Engineer: The target is a DUF427-domain-containing protein from Dothideomycetes: MPIATALVNGHIVASTTTPETVDGNLYFPPSSLTKSYFTPTDTKTHCPYKGDASYYTITTNNTEVKDAAWYYPEPRAGFEKIKGYVAFYKGKAGVEVKNE

The starting antibody Fv, with heavy (HC) and light (LC) chains each numbered sequentially, is: VH: EVQLVESGGGLVQPKGSLKLSCAASGFTFSDANMNWVRQAPGKGLEWVARIQNKLQGSVTYYADSVKDRFTISRDDSQSMLYLQMNNLKTEDTAMYYCVRWLGDYWGQGTSVTVSS VL: DIQMTQSPASLSASVGETVTITCRASGNVKGELAWFQQKQGKSPQLLVYNAKYLFDGVPSRFSGSGSGTQYSLKINSLQPEDFGSYYCQHSYPNQRTFGGGTKLEIK

Predicted starting complex, target first:
């Protein structure tokens, strides 16, 4: 089975064999996070389908990637499977997501 | 009142280039994933390209039929979506729609005709 | 990429009838399937997302169903405003592909 892995500045911050895929993004279960790297932020965005996204800043070895990951704490109908699951911002420097 | 207003369409010769614009208002543009969808005269809908919102990576995706010829981009400070179309072909003739997210709002479209 | 086959291409029905439109995908789209309505001369409007969930403001006479490779849109008790074209679209995983469309005409 492939292993989904999120790396930030070379550090594994999440790993699971049970990700969800929604709209082309891998969503990691909360239990798969190394939570000490993650700090919730006040950043919010709104999707009319999924609901309101909340964000984490990820810090590794004193290097910070602001708003590097997002999750839906109270998703709208049809997205219950990703409640609290975390997706990663693949476009930011230092952020990498693999499913191998 | 969400509005999406496309512009930049017109008549262009094969192998020519054209840049489409979409002016967005009435919502926080940088929060939204955006798409271009086209419809050839008398035909069905065809998805062209997608760009994710700023905070979720601004990642771009393209239909195979336009890959390497078209470039989707966004300017979040001006609330603008763009489509740069290069090496145009007659089969690119269509109405081009600016589409928010999966399709909860669509613009009225801008017409592109590729003809010699 | 996963292709969508939509049927029928055209359909005639009377006000008050119930109709069903189907889409088949060439591969599993994991329920990432939407339905759109386009009235003549207008931009499309979203009806259903994720196969079965009605978008805000869509009348309950519309319903979506299906999973895997086969999906349907049902319109109960057709109203005059329901005539037009209907399109399915999958969004799995990174691409978007529309079905060929169904033109629904008043009989």
């Amino acid at each position: 089975m492939p292993i989904a892995t999120a790396l930030v500045n070379g550090h594994i911050v999440a790993s699971t064999t049970t990700p969800e895929t929604v709209d082309g993004n891998l969503y990691f279960p909360p239990s798969s996070l190394t939570k000490s790297y993650f700090t919730p932020t006040d950043t919010k965005t709104h999707c009319p389908y999924k609901g309101d996204a909340s964000y984490y800043t990820i810090t590794t070895n004193n290097t910070e990637v602001k708003d590097a990951a997002w999750y839906y704490p109270e998703p709208r109908a049809g997205f219950e499977k990703i409640k609290g699951y975390v997706a990663f911002y693949k476009g930011k420097a230092g952020v990498e997501v693999k499913n191998e | 009142e969400v509005q999406l207003v496309e512009s930049g369409g017109g008549l262009v010769q094969p192998k020519g280039s054209l840049k489409l614009s979409c002016a967005a208002s009435g919502f926080t543009f940088s929060d939204a994933n955006m798409n271009w969808v086209r419809q050839a005269p008398g035909k069905g809908l065809e998805w062209v390209a997608r760009i994710q919102n700023k905070l979720q990576g601004s990642v771009t995706y393209y239909a195979d039929s336009v890959k390497d010829r078209f470039t989707i981009s966004r300017d979040d400070s001006q609330s603008m979506l763009y489509l740069q179309m290069n090496n145009l072909k007659t089969e690119d003739t269509a109405m081009y729609y600016c589409v928010r997210w999966l399709g909860d709002y669509w613009g009225q479209g801008t017409s592109v005709t590729v003809s010699s | 990429d996963i292709q969508m086959t939509q049927s029928p291409a055209s359909l005639s029905a009377s006000v008050g009838e119930t109709v069903t439109i189907t889409c088949r995908a060439s591969g599993n789209v994991k329920g990432e399937l939407a339905w759109f309505q386009q009235k003549q001369g207008k931009s499309p409007q979203l009806l259903v997302y994720n196969a079965k969930y009605l978008f805000d403001g869509v009348p309950s006479r519309f319903s979506g169903s299906g999973s895997g490779t086969q999906y349907s849109l049902k319109i109960n008790s057709l109203q005059p405003e329901d005539f037009g074209s209907y399109y399915c679209q999958h969004s799995y995983p990174n691409q978007r592909t529309f079905g060929g469309g169904t033109k629904l005409e008043i009989k």

Where do they meet?

Analyst: Mostly on target loops. HC W101 lies against target C47, P48 and Y49, while HC R50 and LC R96 form salt bridges with target D23. LC CDR2 covers target R76 to F79, and HC CDR2 reaches target Y55, W70 and Y89. All structures and binding effects here are a prediction model's estimates, not measurements.

Engineer: What does HC Q56M do?

Analyst: Predicted binding is sharply reduced. The glutamine rests against target W70, and with methionine no reliable pose emerges. The polar amide may matter, since methionine offers similar reach with little hydrogen bonding.

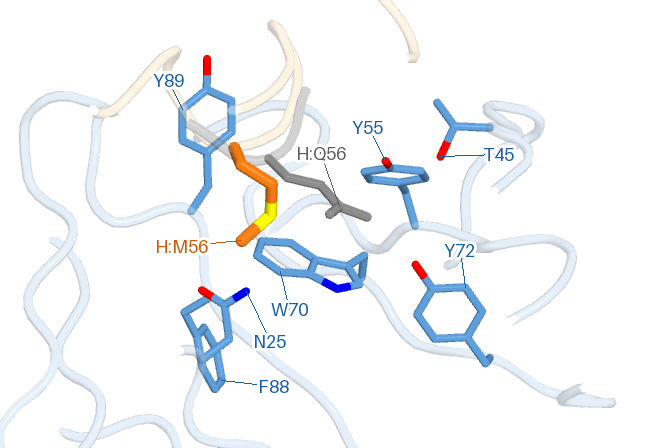
HC Q56M overlaid on the earlier pose, with the old side chain gray, the new orange, and target residues including Y55, W70 and Y72 blue. Each close-up shows one of several predicted models, with close polar atoms joined by dashes; the text goes by what most predictions agree on, which may be fewer bonds.

Engineer: And HC W101Y, in CDR3?

Analyst: It scores far below the starting design. Tryptophan spans target C47, P48 and Y49, whereas the variant cannot be placed confidently. Tyrosine's smaller ring may cover too little of that loop.

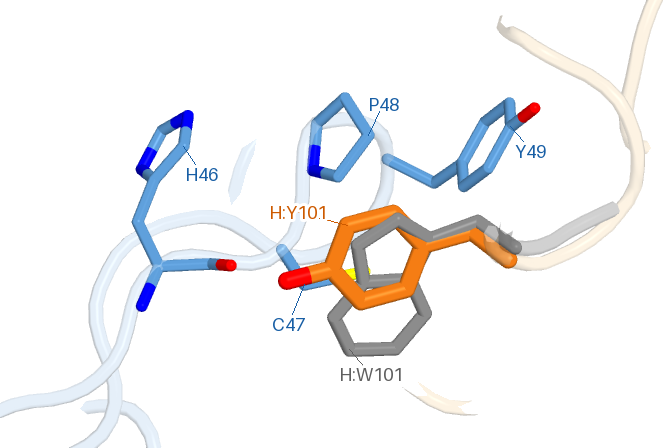
HC W101Y overlaid on the earlier pose, beside target C47, P48 and Y49.

Engineer: How about HC L102P with LC K52R?

Analyst: The modelled interaction gets weaker. HC L102 touches target Y49, and LC K52 has no consistent partner. Proline might distort CDR3, but the new pose is uncertain and neither mutation is isolated.

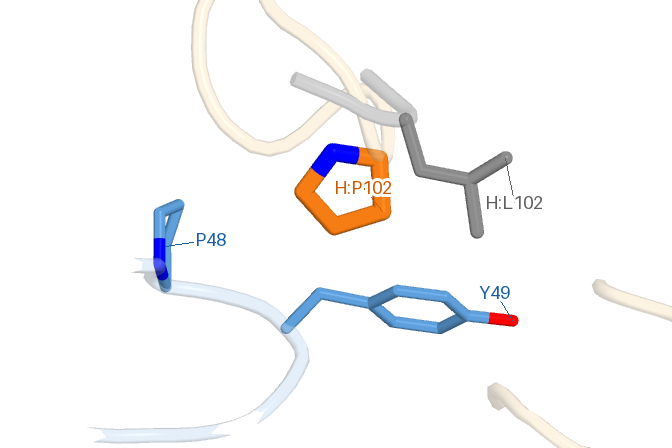
HC L102P beside target P48 and Y49.

Engineer: This step combines HC L55N, W101F and L102K with LC N94I.

Analyst: It is predicted to be very harmful. The original HC residues lie against target Y55, the C47 to Y49 stretch and Y49 respectively, while LC N94 grazes target G24. No dependable pose remains, so lost hydrophobic surface is only a possible cause.

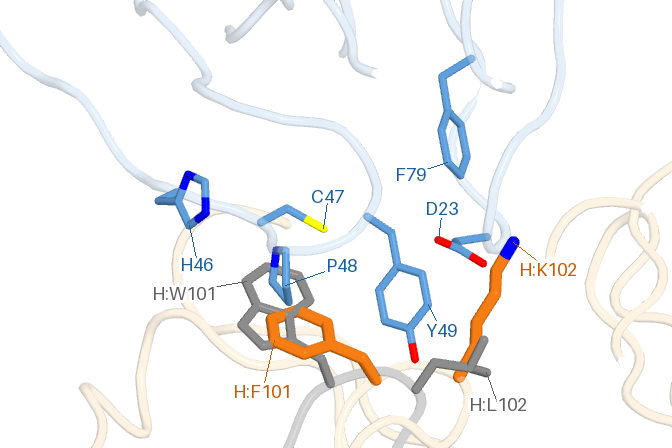
HC W101F and L102K near target D23, C47, P48 and Y49.

Engineer: What about HC D31H and L102Y with LC Y53T and F55Y?

Analyst: Predicted binding is greatly improved, and all four mutations enter the current lead. HC Y102 keeps leucine's contact with target Y49 and adds packing and a hydrogen bond to target D23, plausibly bridging two loops. HC H31 sits against target T45, as aspartate does. LC T53 gives up most contact with target A77 and G78, and LC position 55 loses a faint touch on target P48.

Elsewhere, LC E32 gains a salt bridge to target K81 and LC P93 a backbone hydrogen bond to target D23, while HC R50 loses its salt bridge. This step alone cannot divide the credit.

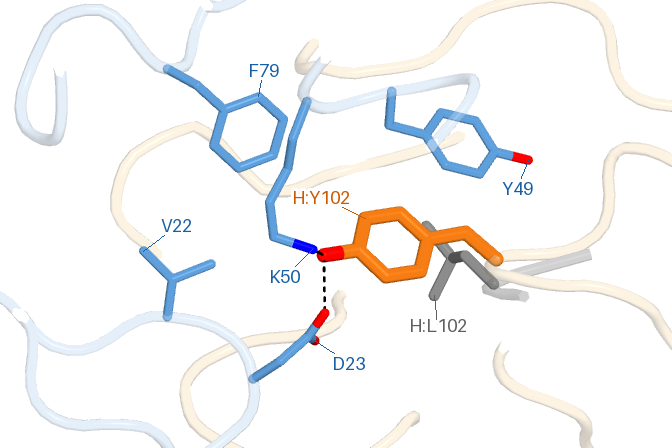
HC L102Y among target D23, Y49 and K50.

Engineer: What happens with the reversion LC T53Y?

Analyst: The modelled interface improves, making this the current lead. Threonine only brushes target A77, whereas tyrosine lies across A77 and G78. Such small residues probably leave room for a flat ring against the backbone.

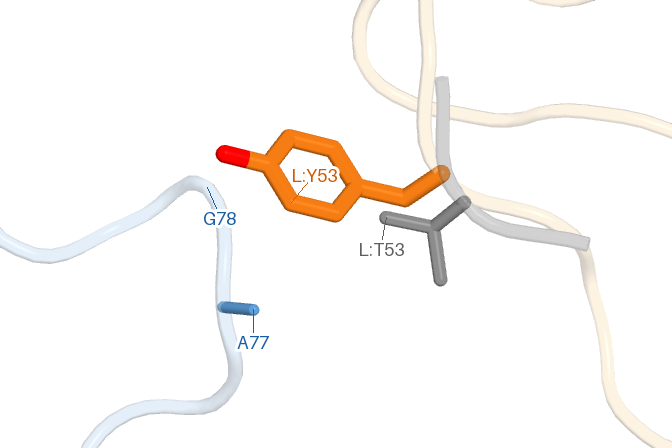
LC T53Y beside target A77 and G78.

Engineer: And the reversion HC H31D?

Analyst: It scores far below the current lead. Both CDR1 residues contact target T45, so that contact doesn't explain it. However, HC L55 trades target T45 for Y89, and hydrogen bonds vanish from HC Q52 to target D23 and from HC Q56 to target Y55. Histidine may help position the neighbouring CDR2.

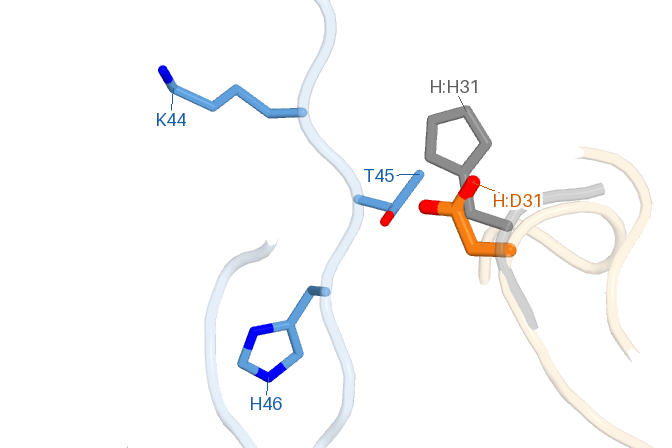
HC H31D beside target K44, T45 and H46.

Engineer: How does HC L55G fare with LC N50V?

Analyst: The modelled interaction gets much weaker, with no trustworthy pose. Glycine removes the side chain resting on target T45 and Y55. Valine replaces an asparagine that touches target F79 and hydrogen-bonds to the G78 backbone. Either loss could be responsible.

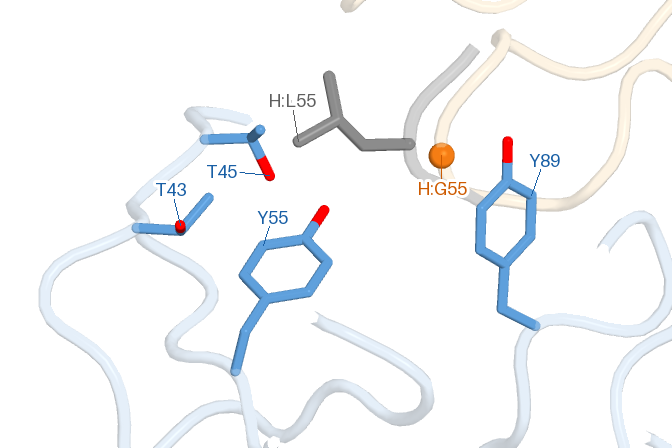
HC L55G near target T45, Y55 and Y89.

Engineer: Consider HC L55A and Y102F with LC Y55F and N94G.

Analyst: Predicted binding is greatly reduced. HC F102 still lies against target D23 and Y49 but loses its hydrogen bonds to both. HC A55 leaves target T45 and only skims Y55 and Y89. Both LC positions make marginal contacts before and after. The missing hydroxyl and shortened leucine are plausible causes, though neither is isolated.

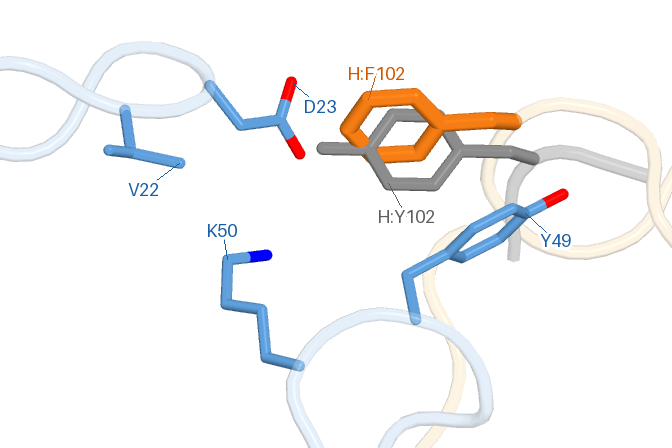
HC Y102F among target D23, Y49 and K50.

Engineer: What of HC H31D and Y102L with LC P93L and R96K?

Analyst: The modelled interface deteriorates badly. HC L102 keeps target Y49 but loses D23, and LC L93 lacks proline's backbone hydrogen bonds to target D23 and G24. LC K96 preserves the salt bridge to target D23. HC D31 still touches target T45, but that mutation is already costly alone, so the others' share is unclear.

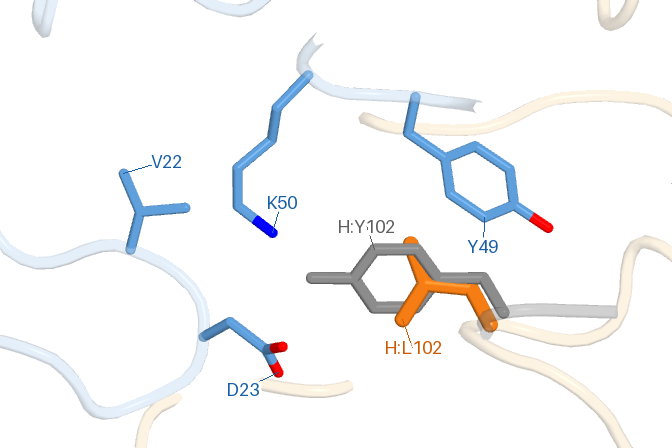
HC Y102L near target D23 and Y49.

Engineer: And HC H31E with HC Y102M?

Analyst: The pair scores far below the current lead. Glutamate keeps target T45 and adds a hydrogen bond to the H46 backbone, but methionine retains only the packing on target Y49. The salt bridge from LC E32 to target K81 also disappears. The gains apparently cannot offset these losses.

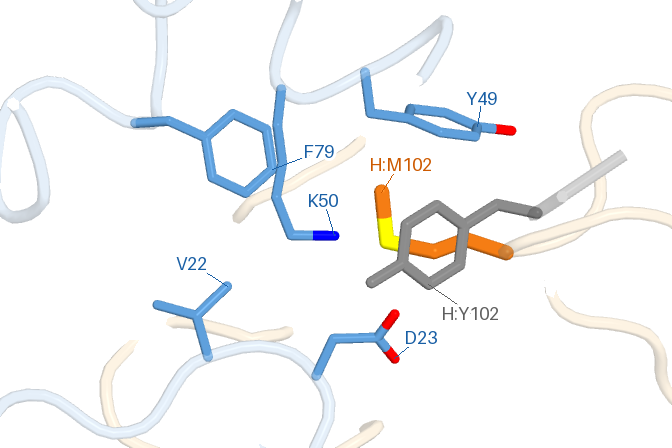
HC Y102M near target D23, Y49 and F79.

Engineer: This step joins HC Q52L to LC Y49Q, N50Y and P93H.

Analyst: Together they are predicted to be severely harmful. In the current lead all four positions make hydrogen bonds: HC Q52 to target D23, LC Y49 to target R76, LC N50 to target G78, and LC P93 to target D23 and G24. The variant's placement is too uncertain to say which mutation matters most.

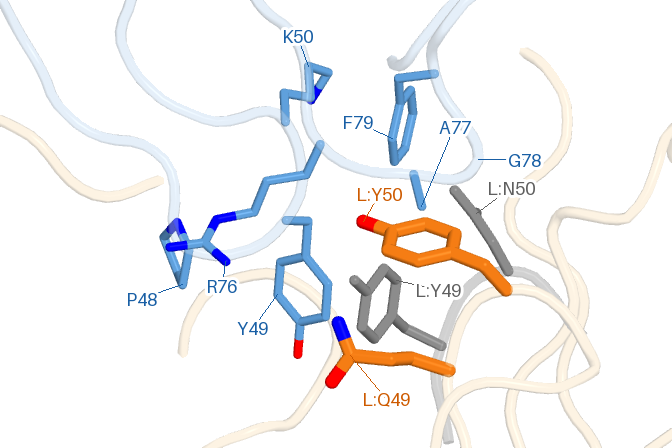
LC N50Y and Y49Q near target Y49, R76, G78 and F79.

Engineer: What does HC Y102D do alone?

Analyst: Predicted binding is strongly reduced. Aspartate keeps a backbone hydrogen bond to target Y49 but loses the ring's packing and the hydrogen bond to target D23. Its negative charge probably also sits poorly near that acidic residue.

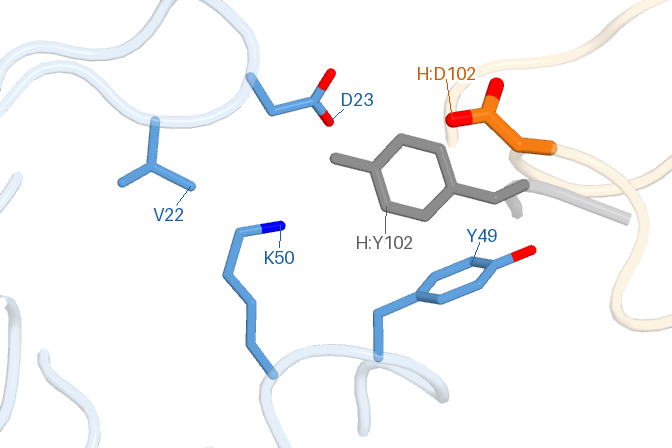
HC Y102D among target D23, Y49 and K50.

Engineer: And HC G57L?

Analyst: The modelled interaction becomes far weaker. Glycine scarcely meets target Y89 and K90, whereas leucine presses against K90 and G91, and the pose shifts. HC K54 and Q56 lose hydrogen bonds to target Y89 and Y55 respectively, and HC L55 leaves target T45. The added bulk seems to displace CDR2.

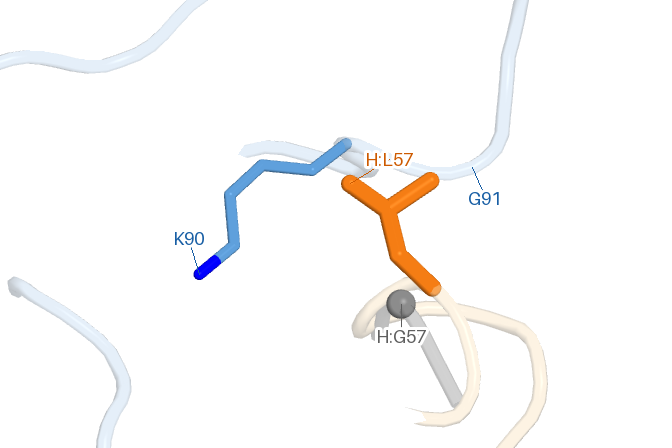
HC G57L near target K90 and G91, with the old binder overlaid on the new pose.

Engineer: How about HC R50W with LC Y55F?

Analyst: The modelled interface improves greatly, and both mutations join the current lead. HC R50 by now lies against target D23 without a salt bridge, and tryptophan keeps that contact with a broad, rigid ring. LC position 55 goes from grazing target P48 to resting against target Y49. Better packing may outweigh the lost hydrogen bond from HC Q52 to target D23, but neither mutation can be credited alone.

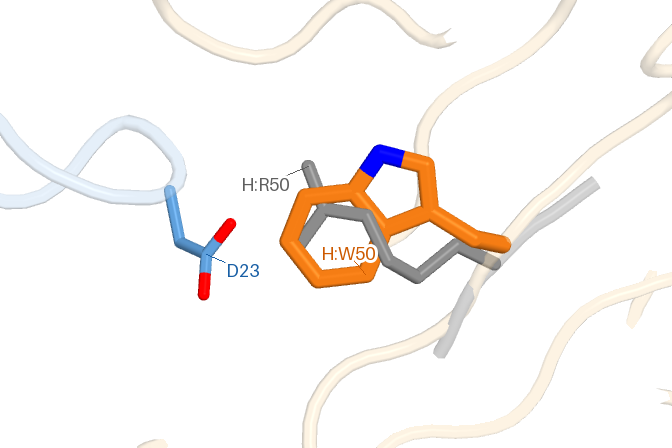
HC R50W beside target D23.

Engineer: What about HC L55I?

Analyst: It scores far below the current lead. Both isomers contact target T45 and Y55, so the contacts offer no explanation. Isoleucine's branching nearer the backbone might suit this loop less well.

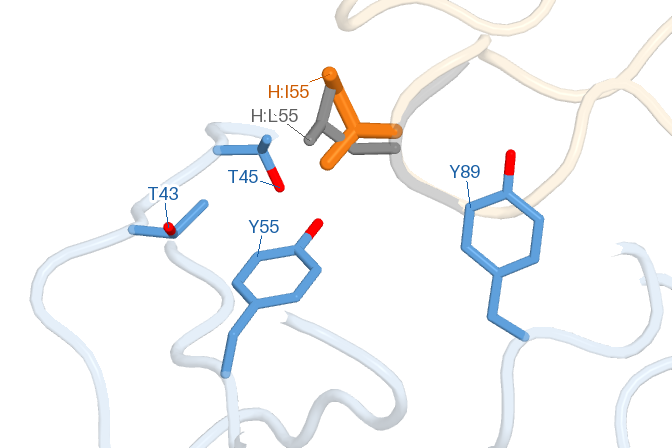
HC L55I near target T45, Y55 and Y89.

Engineer: And HC W101H and Y102M with LC P93L and N94I?

Analyst: Predicted binding is heavily reduced, and no convincing pose appears. The step removes the tryptophan covering target C47 to Y49 and the tyrosine hydrogen-bonded to target D23 and K50. It also alters LC CDR3, where P93 bonds to the backbone of target D23 and G24 and N94 brushes them. Disturbing both target loops' partners probably contributes.

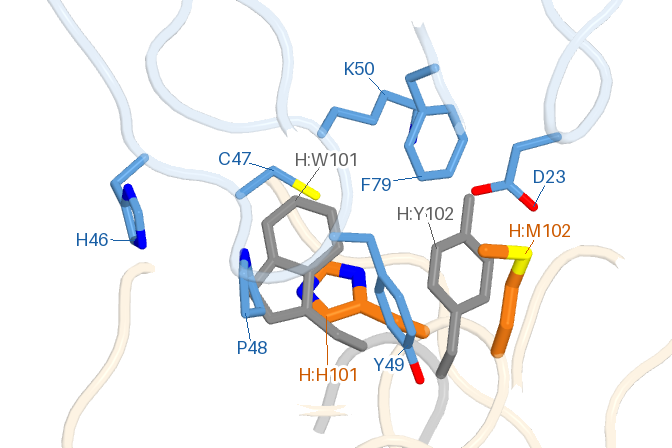
HC Y102M and W101H near target D23, P48, Y49 and K50.

Engineer: Which design comes out best overall?

Analyst: The one carrying HC D31H, R50W and L102Y, with the LC back at its starting sequence. It scores far above the start and has a confidently predicted interface: VH: EVQLVESGGGLVQPKGSLKLSCAASGFTFSHANMNWVRQAPGKGLEWVAWIQNKLQGSVTYYADSVKDRFTISRDDSQSMLYLQMNNLKTEDTAMYYCVRWYGDYWGQGTSVTVSS VL: DIQMTQSPASLSASVGETVTITCRASGNVKGELAWFQQKQGKSPQLLVYNAKYLFDGVPSRFSGSGSGTQYSLKINSLQPEDFGSYYCQHSYPNQRTFGGGTKLEIK

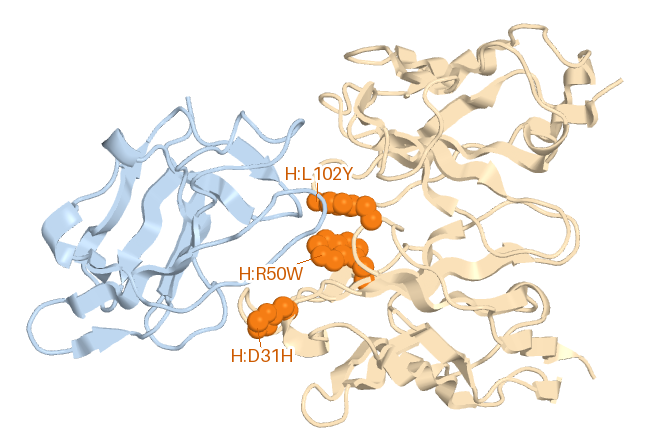
The final complex, with the target pale blue, the binder pale orange and side chains that differ from the start as orange spheres.

Engineer: What does this target want from a binder?

Analyst: The predictions favor aromatic packing and well-placed hydrogen bonds around target D23 and Y49. That means tryptophan at HC 101 and tyrosine at HC 102, which reaches both residues. HC W50 and LC F55 are favored as a pair, while LC R96 supplies the positive charge for target D23 and LC P93 pairs with that loop's backbone.

They also favor histidine at HC 31 and leucine at HC 55 against target T45, glutamine at HC 56 hydrogen-bonding to target Y55 and Y72, and tyrosine at LC 53 over target A77 and G78.

They argue against aspartate at HC 31 or 102, smaller rings at HC 101 and bulk at HC 57. Even conservative swaps such as HC L55I deserve caution, and a new contact is no predicted gain if it displaces those around it.